Antibody substitutions against a DUF2924 domain

A helical arginine is the most distinctive residue of this site on the DUF2924 domain-containing protein from a Planctomycetota bacterium, and both chains of the antibody Fv converge on it. Every structure and binding verdict here comes from prediction, and none has been measured.

Target: MATKKKSAGKRGRPTALTPGQVLERTFKGKALKLKVTEDGFVLDRKSYKSLTAAAKAATGYASISGTRFWMGNDAQGGAA

Starting Fv: VH: EVKLHQSGAELVNPGASVKISCKAPGYTFKKHYIEWVKQRPGHGLEWIGEILPSRGLTNYNEKFKDKATFTADTSSNTAYMQLSSLTSDDSAVYYCAKSPDMYWGQGTTVTVSS VL: DIELTQSPSSMYASLGERVTITCKASQDVANFVNWFQQKPGKSPKTLIYHASKLADGVPSRFSGSGSGQDYSLIISSLEFEDMGIYYCLQSLFVDQTFGGGTKLELK

Predicted structure:
């Protein structure tokens, strides 16, 4: 069975993030606010299980690095 | 202050493989990607890919996915890049760097003999 | 398939001159741009990360600016030690991309 390599972590969020934290970004002139929750992330009232899923939804980019997008170059810890 | 130390220069035959090491502080191995970069003379910098050693996560530039393989040994805080099926186009200086602020290793020169 | 186009590819400048090097991305890279300096025979040295943050130990005459697709590295007053090749890098996408480089030579 072939599977795509995904984040190996079983934890819901990267260790640098706490529930209730809000991450802000600007993309194409629009402000984006991502809320960290116990079980994932909320963007525009929709839930996502990973930073990459939220980033894909926010930007439309298929190949985006969600960790780099939401946490900047400062965050190389575990993927969501 | 992060210091990355790479293995020494390699002179290799065409078709062989080479394995370059990059030793980093344990702090880096727990929290940061190690980036791998190629520089041929006169050709600028090319991103080969990255590894997050603590979790074994790798991302490869599509151009290098059949050329380079990343591994890491967390007990020695050392990342490795193996280059396979070497040709003259693989002769270059190879760098490792700590993401995101990109502290660079000193470089490893690989020369593929003719 | 992100391309970074640096301009100029090479230039001459005088000591004390304000130098601007540009990096244009083929798509919005949301400030995920780093700038590096490389002197002959040396490893690259990070100058700027995340478009505008000055790396530790880098002189304050270096600065970065830009957003969206358009980014600049600025040297406010050129020093002799600033000769070398400058590269930009985008890190927003999984496949990171360097610009082609800008060679800066003293006039």
């Amino acid at each position: 069975m072939a599977t795509k390599k995904k984040s190996a972590g079983k934890r819901g969020r990267p260790t640098a993030l706490t529930p209730g934290q809000v991450l802000e970004r600007t993309f194409k002139g629009k402000a984006l606010k991502l809320k960290v929750t116990e079980d994932g992330f909320v963007l525009d009232r929709k839930s996502y299980k990973s930073l990459t899923a939220a980033a894909k939804a926010a930007t439309g980019y298929a190949s985006i690095s969600g960790t780099r997008f939401w946490m900047g170059n400062d965050a190389q810890g575990g993927a969501a | 202050e992060v210091k990355l130390h790479q293995s020494g220069a390699e002179l290799v035959n065409p078709g062989a493989s080479v394995k370059i090491s990059c030793k980093a502080p344990g702090y880096t191995f727990k929290k940061h990607y190690i980036e791998w970069v190629k520089q041929r003379p006169g050709h600028g910098l090319e991103w080969i890919g990255e590894i997050l050693p603590s979790r074994g996560l790798t991302n490869y530039n599509e151009k290098f996915k059949d050329k380079a393989t990343f591994t890491a040994d967390t007990s020695s805080n050392t990342a490795y890049m193996q280059l396979s099926s070497l040709t003259s186009d693989d002769s270059a200086v190879y760098y490792c760097a700590k993401s995101p602020d990109m502290y660079w290793g000193q470089g490893t020169t690989v020369t593929v003999s003719s | 398939d992100i391309e970074l186009t640096q301009s100029p590819s090479s230039m001459y400048a005088s000591l004390g001159e304000r130098v601007t090097i540009t990096c244009k991305a083929s798509q919005d890279v949301a400030n995920f741009v780093n700038w590096f300096q490389q002197k002959p025979g040396k490893s690259p040295k990070t100058l700027i990360y995340h478009a505008s943050k000055l790396a530790d130990g880098v002189p304050s005459r270096f600065s970065g600016s830009g957003s969206g697709q358009d980014y600049s590295l600025i040297i406010s007053s050129l020093e002799f030690e600033d000769m070398g090749i400058y590269y930009c890098l985008q890190s927003l996408f999984v496949d990171q991309t360097f610009g082609g480089g800008t060679k800066l030579e003293l006039k």

Numbering runs sequentially along each chain, without an antibody scheme. The arginine, target R68, forms a salt bridge with heavy E50, lies against light Q96 and hydrogen-bonds to the backbone of light S91, F93 and V94 in CDR-L3. Beside it, target Y61, I64 and F69 form a hydrophobic patch, while CDR-H3 meets the loop carrying target N73 and D74.

1. The first mutant is light F93M, in CDR-L3. The phenylalanine rests against target Y61 and S63, and its backbone bonds to R68. Predicted affinity is essentially unchanged, so the starting design stays. In a shifted pose, methionine keeps Y61 and the backbone bond but trades S63 for I64, and heavy K31 reaches target Q76. A flexible hydrophobic chain can apparently stand in for the ring.

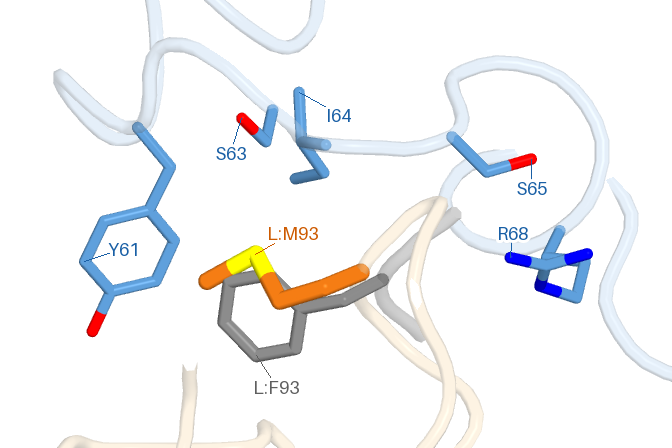
Light F93M near target Y61, S63, I64 and R68, with the old side chain gray, the new one orange and target residues blue. Only one of the repeated predictions is pictured each time, with dashes for its possible hydrogen bonds; the description keeps to bonds found in a majority of the models.

2. Heavy P100L replaces a CDR-H3 proline that touches target N73 and D74. The substitution is expected to help, and this mutant becomes the best design so far. Leucine touches only N73, so the contacts do not explain the gain. Removing proline's backbone constraint may let the loop settle more comfortably.

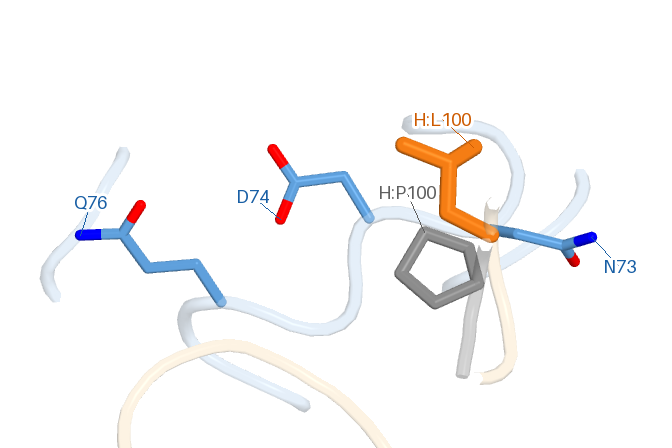
Heavy P100L beside target N73, D74 and Q76.

3. Light S91D is paired with light F93M. Both original residues bond to target R68 through their backbones, and F93 also meets Y61 and S63. The result is a large predicted loss, and the pair is dropped. Both bonds survive, D91 now presses against R68, and M93 adds I64. Since F93M was neutral in the starting design, suspicion falls on the aspartate, which may pay to shed its water without gaining a salt bridge.

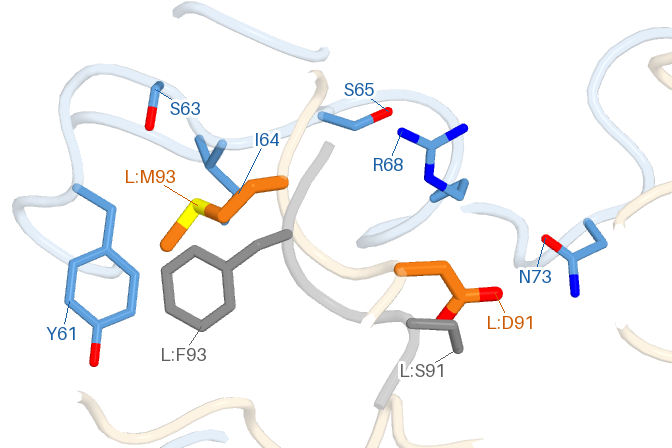
Light S91D and F93M with target Y61, S63, I64, R68 and N73.

4. Heavy K31H and Y33I alter CDR-H1, where K31 touches target Q76 and Y33 has no consistent partner. This mutant is far inferior by the score and is set aside. The Fv docks differently, with H31 against target T15 and A16 and I33 against T67 and R68. The original residues may help set the orientation, though their roles cannot be separated.

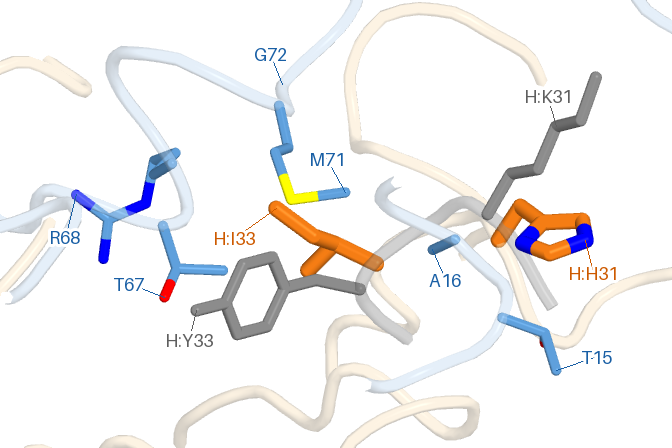
Heavy K31H and Y33I near target T15, A16, T67 and R68, with the earlier binder overlaid on the mutant's pose.

5. Heavy R55V comes with light F93Q. R55, in CDR-H2, hydrogen-bonds to the backbone of target G77 and G78, while F93 lies against Y61 and S63. Predicted affinity falls steeply, and neither substitution is kept. The mutant cannot be placed reliably on the target. Valine cannot make arginine's side-chain hydrogen bonds, and glutamine puts a polar group where a hydrophobic one met Y61, so either could be responsible.

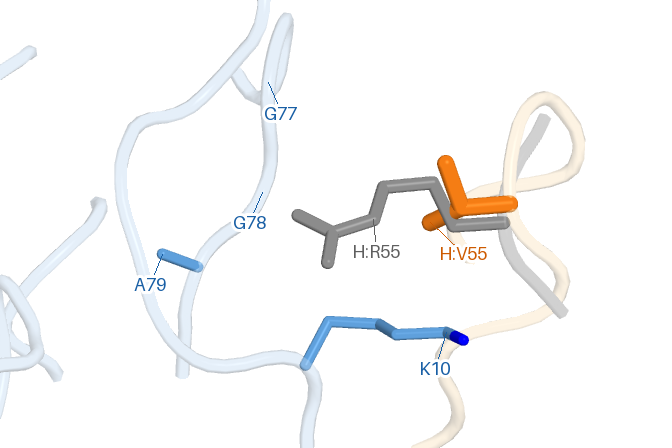
Heavy R55V near target G77, G78 and A79, with the mutant overlaid on the earlier design's pose.

6. Light D28Y changes a CDR-L1 aspartate that touches target K28 and bonds through its backbone to Y61. It is expected to hurt badly and is rejected. The pose moves, and tyrosine keeps those contacts while adding target F27 and a hydrogen bond to the K28 backbone. The richer interface does not account for the result. Perhaps the negative charge near the lysine matters more, or the ring is too bulky.

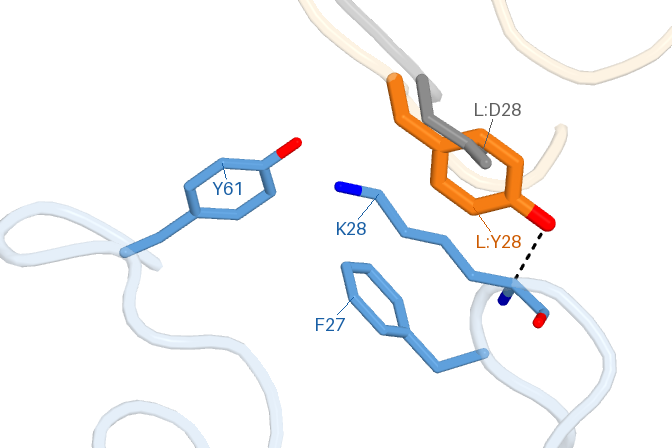
Light D28Y beside target F27, K28 and Y61.

7. The next mutant combines heavy L100S with light Q27E. L100 sits against target N73, and Q27, in CDR-L1, only grazes Y61. It is far inferior by the score, so the best design so far stands. No dependable binding mode emerges. Serine gives up leucine's nonpolar bulk, a plausible cause, but the new charge at light 27 could also contribute.

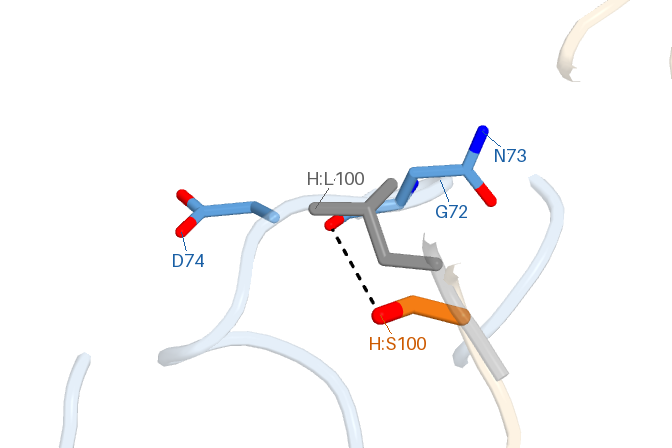
Heavy L100S with target G72, N73 and D74.

8. Light F32T and F93W replace the phenylalanines that cover target R68 and F69 from CDR-L1, and Y61 and S63 from CDR-L3. The pair brings a heavy predicted loss and is discarded. Its placement is too uncertain to read contacts from. Threonine may be too short to cover the target helix, or tryptophan too large for the space beside Y61.

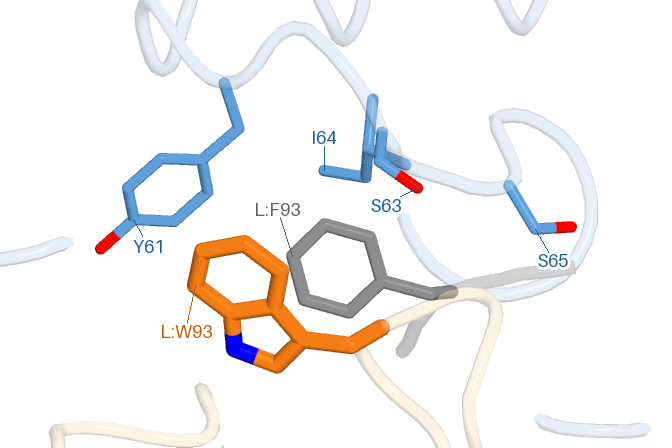
Light F93W near target Y61, S63, I64 and S65.

9. Light V94Q alters a CDR-L3 valine that touches target S65, pairs backbone to backbone with S63 and bonds through its backbone to R68. Predicted affinity holds about level, and the substitution is not adopted here. The pose adjusts, and glutamine retains all of this while adding a hydrogen bond to the target I64 backbone. The position seems to work mainly through its main chain.

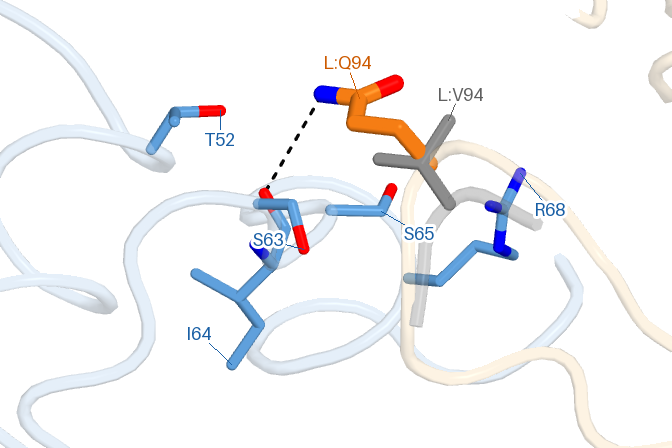
Light V94Q with target S63, I64, S65 and R68.

10. Light V94Q returns, now with light F32M. F32 lies over target R68 and F69, and V94 has its S63, S65 and R68 contacts. This is a predicted gain, and both substitutions enter the best design so far. In a shifted pose, M32 meets R68 and G72, Q94 keeps the backbone bonds but leaves S65, and the light A30 backbone bonds to target R25. Because V94Q alone was neutral, methionine probably supplies the benefit, by itself or with the glutamine, perhaps by molding around the arginine.

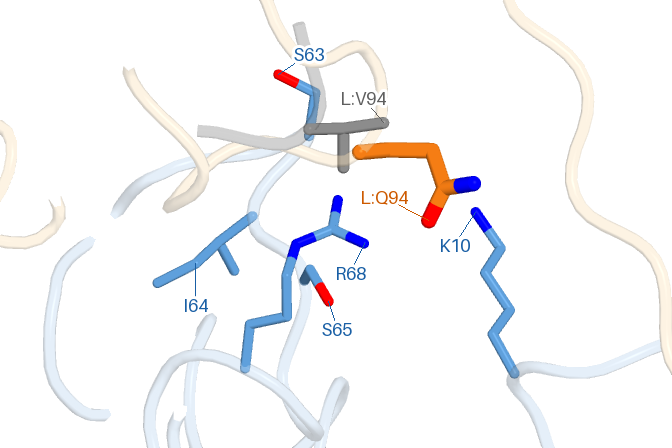
Light V94Q beside target S63, I64, S65 and R68.

11. Light D28Y and S91D are tried together. D28 touches target K28 and bonds to Y61, and the S91 backbone bonds to R68. Predicted affinity falls sharply, and both are left behind. The prediction settles on no trustworthy arrangement. That fits the earlier loss from D28Y alone and the suspicion about D91, without showing how much each contributes.

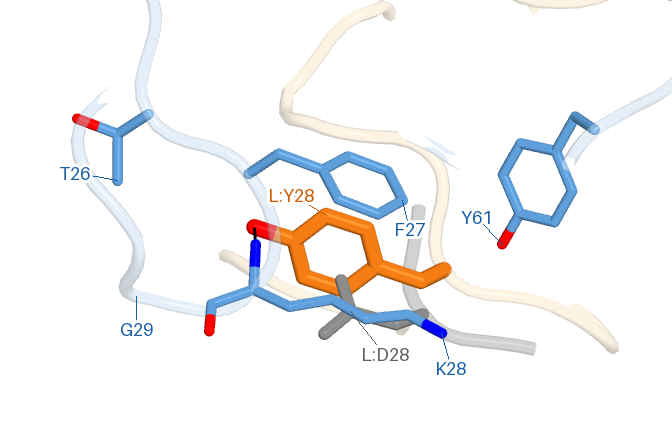
Light D28Y near target F27, K28, G29 and Y61.

12. Heavy S54K accompanies light S91D. S54, in CDR-H2, makes no lasting target contact, while S91 offers its backbone to target R68. The combination is expected to hurt greatly and is not kept. The pose shifts, bringing light A30 against target F69. K54 finds no partner, and D91 again presses on R68 with its backbone bond intact but no salt bridge. Aspartate is the likelier culprit, though it is never tested alone.

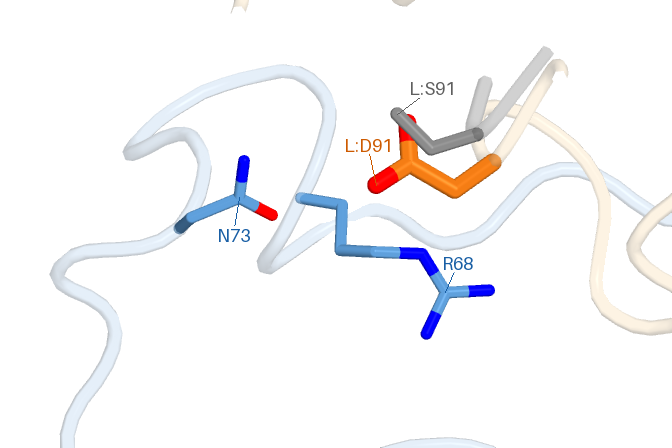
Light S91D with target R68 and N73.

13. Heavy P53Q is combined with light D28Y. P53, in CDR-H2, has no regular contact with the target, and D28 meets target K28 and Y61. By the score this mutant is much inferior, leaving the best design so far in place. Q53 engages nothing consistently, while Y28 again adds F27 and a bond to the K28 backbone. The tyrosine could account for the loss, so little is learned about the proline.

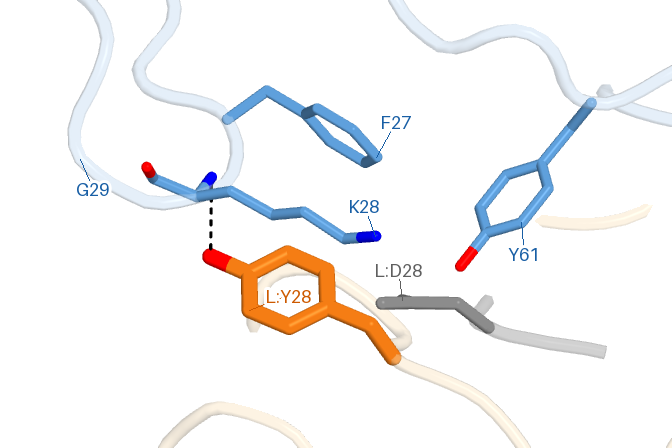
Light D28Y with target F27, K28, G29 and Y61.

14. Heavy L100Q is paired with light L92F. L100 now touches target D74, and L92, in CDR-L3, nestles among Y61, I64 and F69 while pairing its backbone with S65. A large predicted loss follows, and the pair is rejected. No convincing complex is obtained. Phenylalanine may overfill the hydrophobic patch, or heavy 100 may tolerate polar residues poorly, as the serine mutant also suggested.

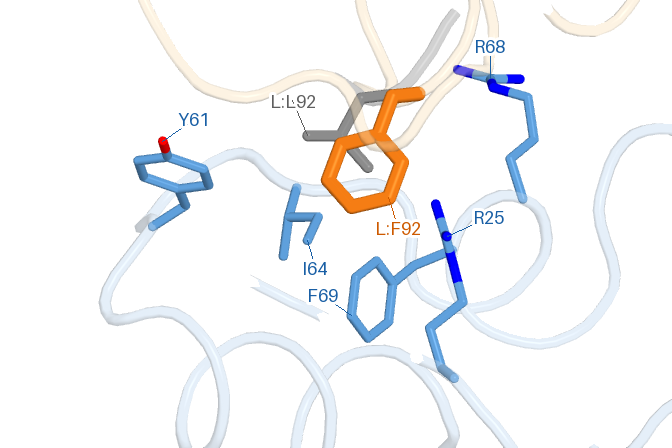
Light L92F among target Y61, I64, R68 and F69, with the mutant overlaid on the earlier design's pose.

15. Light L92I comes with light F93M. L92 occupies the patch of target Y61, I64 and F69, with F93 alongside against Y61 and S63. Predicted affinity rises, and both substitutions are carried forward. The new residues keep the same partners and backbone bonds, while light D28 gains target F27 and light M32 gains F69. A subtle improvement in fit seems likely. F93M was neutral in the starting design, but isoleucine is never tested alone, so the credit stays with the pair.

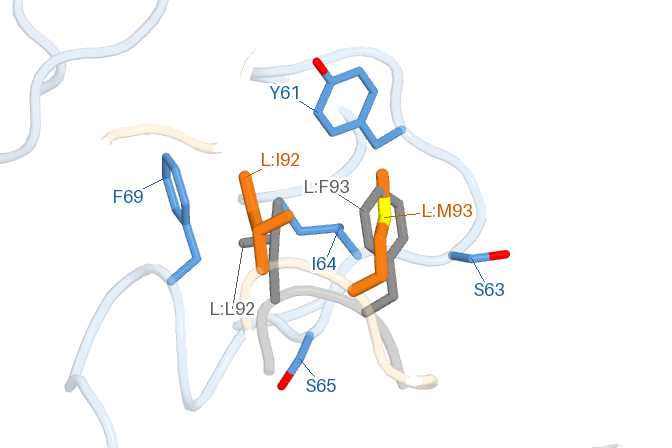
Light L92I and F93M with target Y61, S63, I64, S65 and F69.

This last mutant is the best overall, carrying heavy P100L and light F32M, L92I, F93M and V94Q. It is far superior to the start by the score, and its interface is predicted with confidence.

Final Fv: VH: EVKLHQSGAELVNPGASVKISCKAPGYTFKKHYIEWVKQRPGHGLEWIGEILPSRGLTNYNEKFKDKATFTADTSSNTAYMQLSSLTSDDSAVYYCAKSLDMYWGQGTTVTVSS VL: DIELTQSPSSMYASLGERVTITCKASQDVANMVNWFQQKPGKSPKTLIYHASKLADGVPSRFSGSGSGQDYSLIISSLEFEDMGIYYCLQSIMQDQTFGGGTKLELK

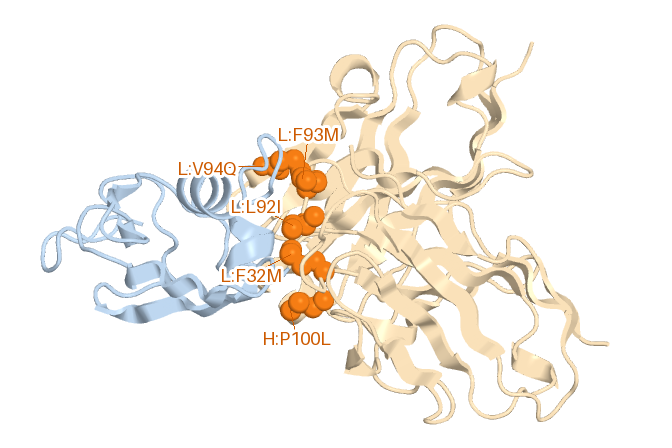
The final complex, with the target pale blue, the Fv pale orange and side chains that differ from the start as orange spheres.

The predictions favor a binder that surrounds target R68 with the charge of heavy E50, the side chains of light M32 and Q96, and the backbone of light 91, 93 and 94. They favor medium-sized hydrophobic side chains nearby: isoleucine at light 92 against target Y61, I64 and F69, methionine at light 32 over R68 and F69, and methionine or phenylalanine at light 93 against Y61. Light 94 accepts valine or glutamine, with CDR-L3 pairing its backbone with target S63 and S65. At the edges, the preferred design has aspartate at light 28 near target K28, leucine at heavy 100 against N73 and D74, and arginine at heavy 55 bonding to the G78 backbone.

The clearest thing to avoid is tyrosine at light 28, followed by aspartate at light 91. Polar residues at heavy 100, threonine at light 32, phenylalanine at light 92, glutamine or tryptophan at light 93, and the changes at heavy 31, 33 and 55 are also suspect, though each appears only in a double mutant. Extra contacts alone are a poor guide to predicted affinity at this site.